# Mutating an antibody Fv against the sulfurtransferase subunit TusB

A loop glutamate stood out at this site, touched by both antibody chains at once through a salt bridge, a hydrogen bond and an aromatic ring. It belongs to the target, sulfurtransferase complex subunit TusB from Nitrospirota. Every structure and outcome here came from a model's predictions, not from experiments.

Target sequence: MKPILHIVKNTNDMQAIDIIKRQAMDNAYGVTVVFIHNIESLPSISNARICVLREAILDKTTSFNNTPEAELIDYTDMLNMVFSVESVTVW

Starting Fv: VH: QVQLVQSGAEVKKPGASVKVSCKASGYITKHYKANWVRQAPGQGLEWMGDIDFENGDTQYDKKFQGRVTMTRDTSISTAYMELSRLRSDDTAVYYCARIPETVGVPSGMDVWGQGTTVTVSS VL: DIQMTQSPSFLSASVGDRVTITCRASQGISNYLAWYQQKPEKAPKRLIYAASNLASGVPSRFSGSGSGTEFTLTISSLQPEDFATYYCQQSYSGYITFGQGTKLEIK

The predicted pose of the binder on its target:
């Protein structure tokens, strides 16, 4: 299994999301996605590990109803991920 | 992929203590609670407590209060559970499991260690 | 303490059957409910989180429903590899409580 990382600036980048969804359906890949900016809602991406950078959450009181499970991470976590995967794509 | 790897089986006498380790392998953030759950032979799952891996804060089930100590070492990504004044009914498999800090909905225990068998006999 | 009661405690079914396991909380727990599968001599594996969300890598024949005090786990078409014990787990009160378990045997 090839571990790959996608770093996504905006949750509404549908082109990036569509490509990531297709990769996540391929059992050859272990897909992780990190959202880094202005998160108001999260897309659902089956078979992918979803992470959100803490600094990407603008309003702590914002409700994330209908939000898929996503781990909260910091910059140190993201850096460690970058060094642990076979490829990184930034969108 | 994240894995939790626990220390090996232990055989103890009544009155002794046991300390079980749980090391994260693969990449894992510090933003989770390490949970300890035990299972006596033929029995169900019993939650013992948790530790916030980032800040070290603990919460123990009242059944184990006073006998259990949970600690962690962030430099080696390892959580520990120590149970003192062991009795024969502490014979069980002891699991570690993580509950990550998440956005949105409650996660439950998404990753489990393989378990550590502790046998307490005279 | 929030008690979690599963029913049935033991269930025998055939491959292809639809199986339902029920979990009842002694007080409202909203959707703070997870389901786990445990095979003999293995650690538990998360199936469902937040009452109804399928965990990654879990076959779509598994589903969860309910809220408040009554929850169900459904296997729509039982497979031989589904022989296991199933546990529900609440996290509403700050403490974790497991149900007593449901052992599922394949006829």
């Amino acid at each position: 299994m090839k571990p790959i990382l996608h770093i996504v600036k905006n949750t509404n980048d549908m082109q990036a999301i569509d490509i990531i969804k297709r990769q996540a359906m391929d059992n050859a890949y272990g897909v992780t996605v990190v959202f880094i900016h202005n998160i108001e809602s999260l897309p659902s991406i089956s078979n992918a590990r979803i992470c959100v950078l803490r600094e990407a959450i603008l309003d702590k009181t914002t409700s994330f109803n209908n939000t898929p499970e996503a781990e909260l991470i910091d910059y140190t976590d993201m850096l460690n991920m970058v060094f642990s995967v076979e490829s990184v794509t930034v969108w | 992929q994240v894995q939790l790897v626990q220390s090996g089986a232990e055989v103890k006498k009544p009155g002794a203590s046991v300390k079980v380790s749980c090391k994260a392998s693969g990449y894992i953030t510090k933003h989770y609670k390490a949970n300890w759950v035990r299972q006596a032979p033929g029995q169900g799952l019993e939650w013992m407590g948790d530790i916030d891996f980032e800040n070290g804060d603990t919460q123990y089930d009242k059944k184990f209060q006073g006998r259990v100590t949970m600690t962690r070492d962030t430099s080696i990504s390892t959580a520990y559970m120590e149970l003192s004044r062991l009795r024969s009914d502490d014979t069980a498999v002891y699991y570690c499991a993580r509950i990550p800090e998440t956005v949105g909905v409650p996660s439950g225990m998404d990753v489990w260690g393989q378990g550590t068998t502790v046998t307490v006999s005279s | 303490d929030i008690q979690m009661t599963q029913s049935p405690s033991f269930l025998s079914a055939s491959v292809g059957d639809r199986v339902t396991i029920t979990c009842r909380a002694s007080q409202g727990i909203s959707n703070y409910l997870a389901w786990y599968q445990q095979k003999p001599e293995k650690a538990p594996k998360r199936l469902i989180y937040a009452a109804s969300n399928l965990a990654s890598g879990v076959p779509s024949r598994f589903s969860g429903s309910g809220s408040g005090t009554e929850f169900t786990l459904t296997i729509s078409s039982l497979q031989p590899e589904d022989f296991a014990t199933y546990y529900c787990q609440q996290s509403y009160s700050g403490y974790i409580t497991f149900g007593q378990g449901t052992k599922l045997e394949i006829k």

Numbering is sequential along each chain, and antibody residues are marked heavy or light. That glutamate, target Glu69, lay in an acidic stretch that also included Glu71, Asp74 and Asp77.

## Heavy T102V

Heavy Thr102, in CDR-H3, rested against target Ala70. When it came to T102V, predicted binding stayed about where it was, and the mutation was dropped. Valine touched target Glu69 as well as Ala70. The two side chains have similar shapes, so the hydroxyl probably contributed little.

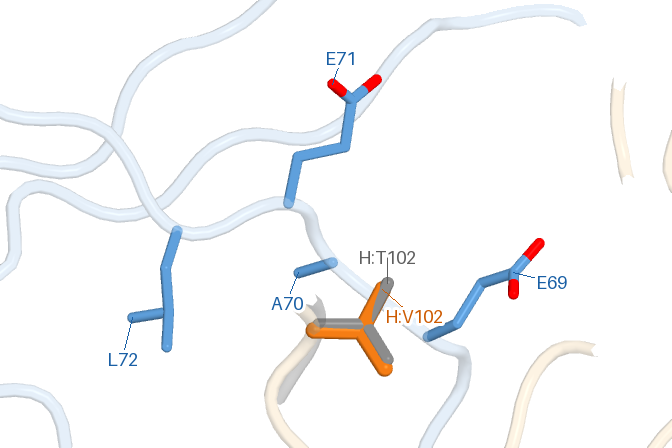
Heavy T102V, with the old side chain gray, the new one orange and target Glu69 through Leu72 blue. In every panel, a dashed line is a polar contact in that particular model; the text follows the consensus of the predictions, so the two can differ.

## Light S56D

Light Ser56, in CDR-L2, grazed target Asn47. Per the model, S56D probably did not alter affinity, so serine stayed. Aspartate hydrogen-bonded to the backbone of target Asn47, perhaps earning only enough to pay for the water it displaced.

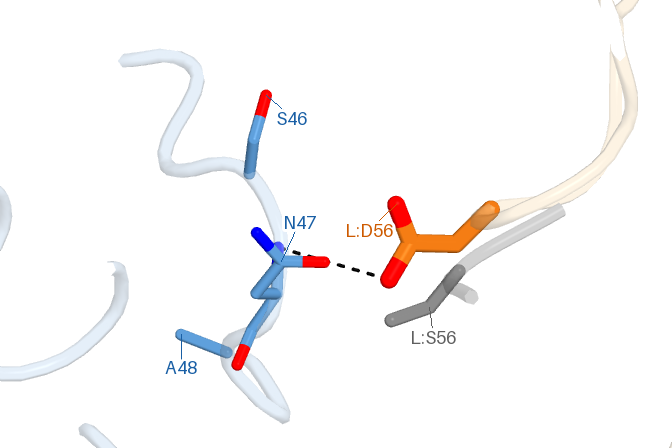
Light S56D beside target Ser46, Asn47 and Ala48.

## Heavy G104N

Heavy Gly104, in CDR-H3, made only glancing contact with target Phe64 and Thr67. In terms of predicted binding, G104N was an improvement, and this variant became the working design.

Asparagine packed against target Phe64 and Glu69 and hydrogen-bonded to Thr67 and the backbones of Pro68 and Ala70. Heavy Val105 also settled against target Glu69, while heavy His31 lost its packing on target Arg54. An amide can both donate and accept hydrogen bonds, which likely suited the loop's exposed backbone.

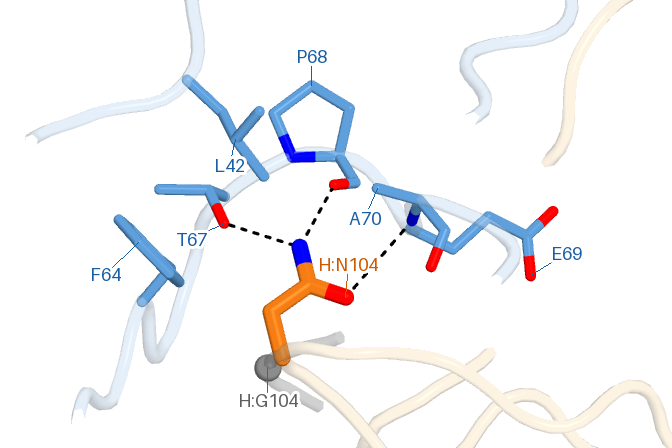
Heavy G104N with target Leu42, Phe64 and Thr67 through Ala70.

## Light S91N

Light Ser91, in CDR-L3, had no lasting contact with the target. With S91N, computed binding was essentially unchanged, and serine was kept. Asparagine made no steady contact either, which probably explains the result.

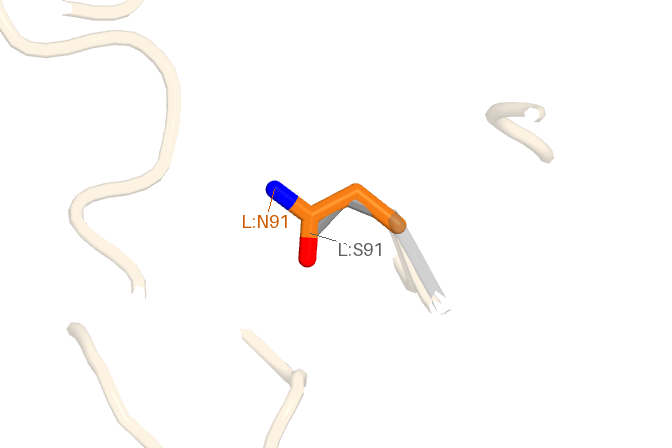
Light S91N, with no target residue near enough to draw.

## Heavy S107Y

Heavy Ser107, in CDR-H3, hydrogen-bonded to target Glu69. The model indicated that S107Y probably lowered affinity sharply, so it was discarded. The variant could not be placed confidently on the target, leaving no new contacts to read. A bulky ring may not fit where the small hydroxyl reached the glutamate.

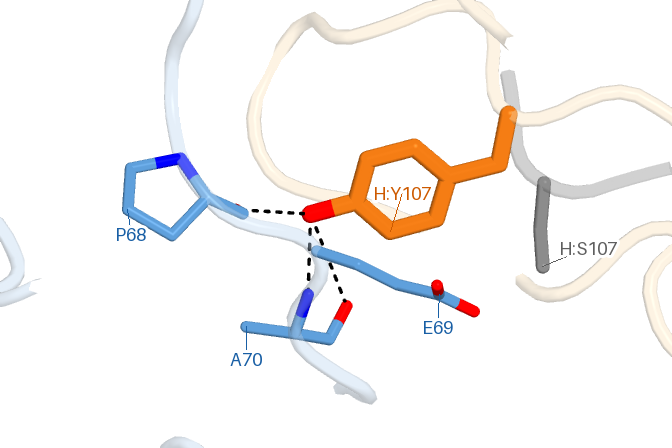
Heavy S107Y near target Pro68, Glu69 and Ala70.

## Light Y49K

Light Tyr49, a framework residue, lay against target Glu69 and hydrogen-bonded to its backbone. For predicted binding, Y49K was a long step backward from the working design, which kept its tyrosine. No reliable pose emerged. Lysine beside a glutamate looks attractive, but its flexible chain presumably could not replace the ring's flat surface and well-placed hydroxyl.

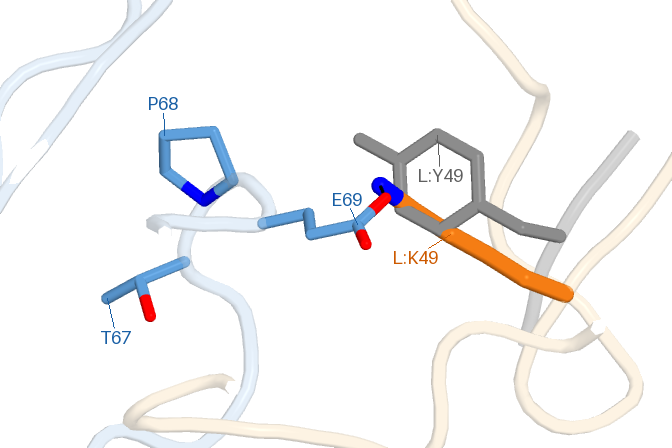
Light Y49K alongside target Thr67, Pro68 and Glu69.

## Light N53T

Light Asn53, in CDR-L2, hydrogen-bonded to the backbone of target Thr67. As for N53T, modelled binding held about level, and the mutation was not adopted. Threonine packed against that residue instead, while heavy Asn104 gained a bond to the backbone of target Asn66, apparently an even trade.

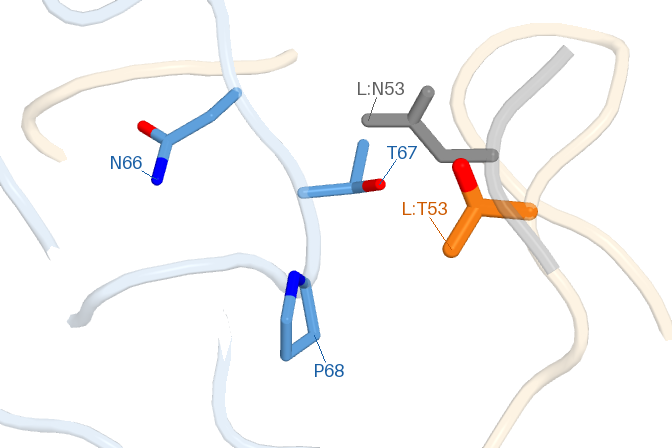
Light N53T next to target Asn66, Thr67 and Pro68.

## Heavy H31Y and E101I

Heavy His31, in CDR-H1, hydrogen-bonded to target Arg54, Asp74 and Asp77 and touched Ile73. Heavy Glu101, in CDR-H3, packed against target Leu72 and paired with it backbone to backbone. Per the model, H31Y with E101I probably boosted affinity greatly, and both entered the working design.

Tyrosine lay across target Arg54, Leu72, Ile73 and Asp74, keeping a hydrogen bond to Asp74. Isoleucine preserved both contacts with target Leu72, and heavy Lys30 gained a backbone hydrogen bond to target Asp77. Broader ring packing may have helped, as may removing a negative charge near an acidic surface. Neither mutation was tried alone, so the credit cannot be divided.

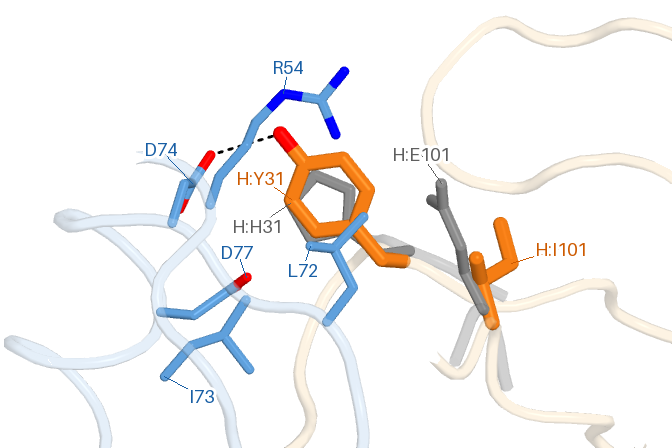
Heavy H31Y and E101I with target Arg54, Leu72, Ile73, Asp74 and Asp77.

## Heavy K30T and Y31H

Heavy Lys30, in CDR-H1, formed salt bridges with target Asp74 and Asp77, while heavy Tyr31 covered target Arg54 and Leu72 through Asp74. In predicted binding, K30T with Y31H fell far behind the working design, and neither was kept. The model found no trustworthy pose. Histidine had been tolerated earlier, which casts suspicion on the lost salt bridges, though losing the tyrosine could also have mattered.

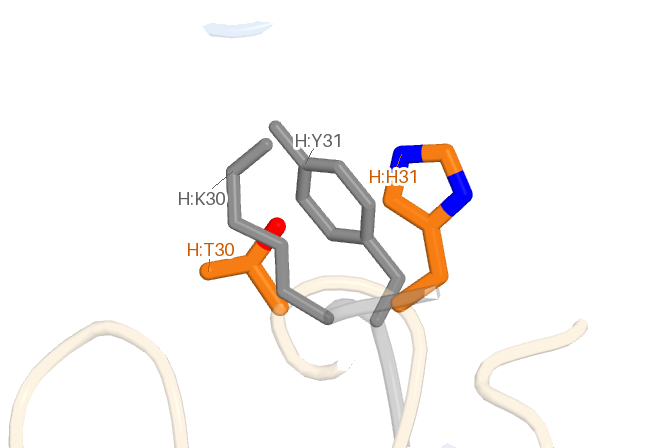
Heavy K30T and Y31H, with the old binder laid onto the new pose and no target residue close enough to draw.

## Heavy P100R

Heavy Pro100, in CDR-H3, sat against target Glu71. When it came to P100R, predicted binding got much worse, so proline stayed. No dependable pose was available to explain why. Proline's rigidity may have shaped the loop in a way that a complementary charge could not make up for.

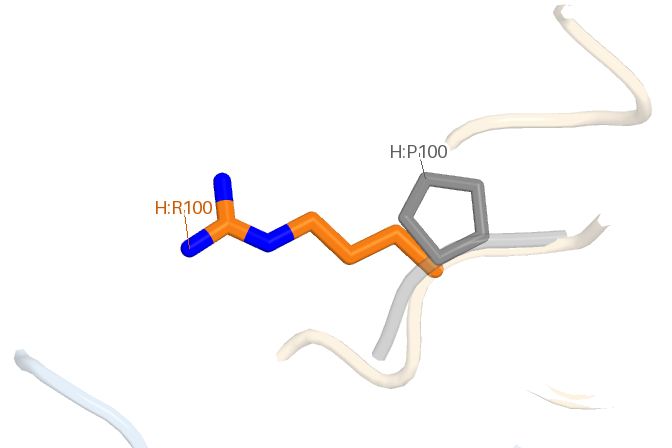
Heavy P100R, with the old binder overlaid on the new pose and no target residue within drawing range.

## Heavy N104L

Heavy Asn104 touched target Phe64, Glu69 and Ala70 and hydrogen-bonded to the backbones of Asn66, Pro68 and Ala70. According to the model, N104L probably cut affinity steeply, and it was dropped. Its placement on the target was uncertain. Leucine is similar in size to asparagine but lacks the amide. Since glycine had been workable, putting nonpolar bulk against this backbone seemed more costly than leaving a gap.

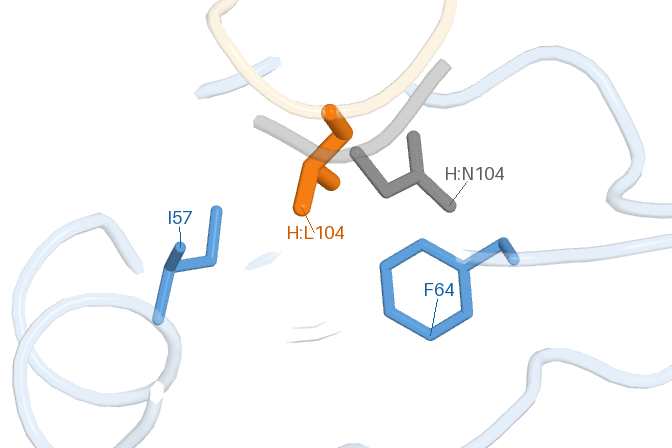
Heavy N104L near target Ile57 and Phe64, with the old binder laid onto the new pose.

## Heavy I101L and T102N

Heavy Ile101 packed and paired backbones with target Leu72, and heavy Thr102 touched target Ala70. For computed binding, I101L with T102N was a major setback, and the working design stood. No convincing pose resulted. Both mutations removed beta-branching, which favors an extended backbone. Unbranched glutamate had served at heavy 101 and branched valine at heavy 102, so T102N is a plausible but unproven cause.

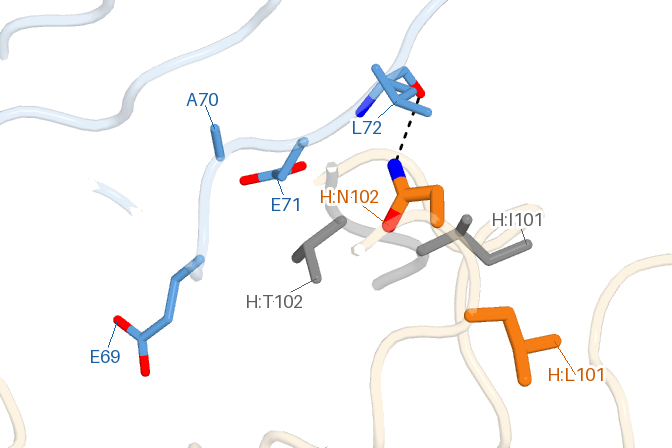
Heavy I101L and T102N beside target Glu69 through Leu72.

## Heavy D57N

Heavy Asp57, in CDR-H2, made no consistent contact with the target. With D57N, predicted binding got far worse, and aspartate was retained. The complex could not be modelled with confidence, and the contacts do not explain the loss.

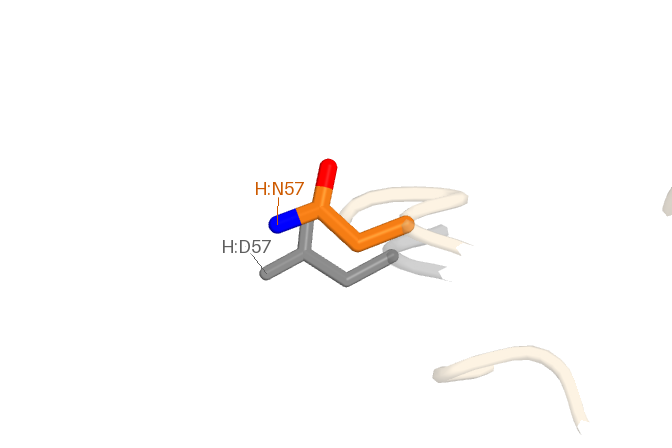
Heavy D57N, with the old binder superimposed on the new pose and no target residue near enough to show.

## Heavy T29S

Heavy Thr29, in CDR-H1, leaned on target Ile73 and Asp77. Per the model, T29S probably left affinity about the same, so threonine remained. Serine lost the contact with target Ile73 but hydrogen-bonded to Asp77 and the backbone of Leu72. The new bonds may have offset the missing methyl group.

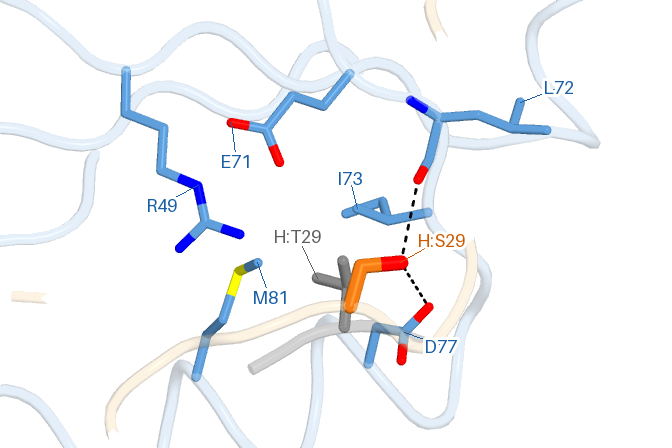
Heavy T29S among target Arg49, Glu71, Leu72, Ile73, Asp77 and Met81.

## Heavy D110N

Heavy Asp110, in CDR-H3, sat near the like charges of target Glu69 and Glu71. In terms of predicted binding, D110N improved on the working design and was carried forward.

Asparagine only brushed the two glutamates. Elsewhere, heavy Thr29 gained a hydrogen bond to target Arg49, and light Gly57 gained a backbone hydrogen bond to target Asn47. The likely benefit was relief of repulsion, since the amide keeps aspartate's shape without its charge.

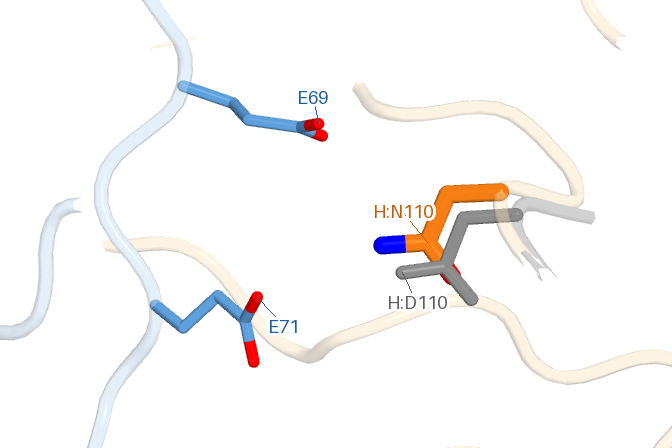
Heavy D110N facing target Glu69 and Glu71.

## The final design

The best design carried heavy H31Y, E101I, G104N and D110N. It was predicted to bind far better than the starting Fv, with a confidently modelled interface.

Final Fv: VH: QVQLVQSGAEVKKPGASVKVSCKASGYITKYYKANWVRQAPGQGLEWMGDIDFENGDTQYDKKFQGRVTMTRDTSISTAYMELSRLRSDDTAVYYCARIPITVNVPSGMNVWGQGTTVTVSS VL: DIQMTQSPSFLSASVGDRVTITCRASQGISNYLAWYQQKPEKAPKRLIYAASNLASGVPSRFSGSGSGTEFTLTISSLQPEDFATYYCQQSYSGYITFGQGTKLEIK

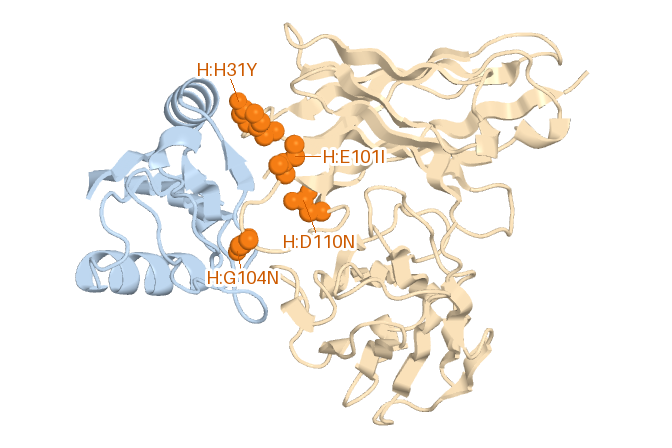
The whole final complex, with the target pale blue, the binder pale orange and the mutated side chains as orange spheres.

## What this target wants from a binder

The predictions favored a CDR-H3 that paired backbones with the target, heavy Ile101 with target Leu72 and heavy Val103 with target Ala70. That valine also filled a hydrophobic patch of target Val52, Ile57 and Leu72. Around this core, they favored proline at heavy 100, a beta-branched residue at heavy 102 and a hydrogen-bonding amide at heavy 104.

Target Glu69 was best served by small, polar heavy Ser107, aromatic light Tyr49 and positive light Arg46, with a neutral residue at heavy 110. Target Glu71 paired with heavy Arg98. Target Asp74 and Asp77 paired with heavy Lys30, beside the ring of heavy Tyr31.

The predictions argued against negative charge beside the target's glutamates, a large ring at heavy 107, nonpolar bulk at heavy 104 and, for unclear reasons, asparagine at heavy 57. Acidic as the site is, they also disfavored trading the packing residues at light 49 and heavy 100 for positive charges.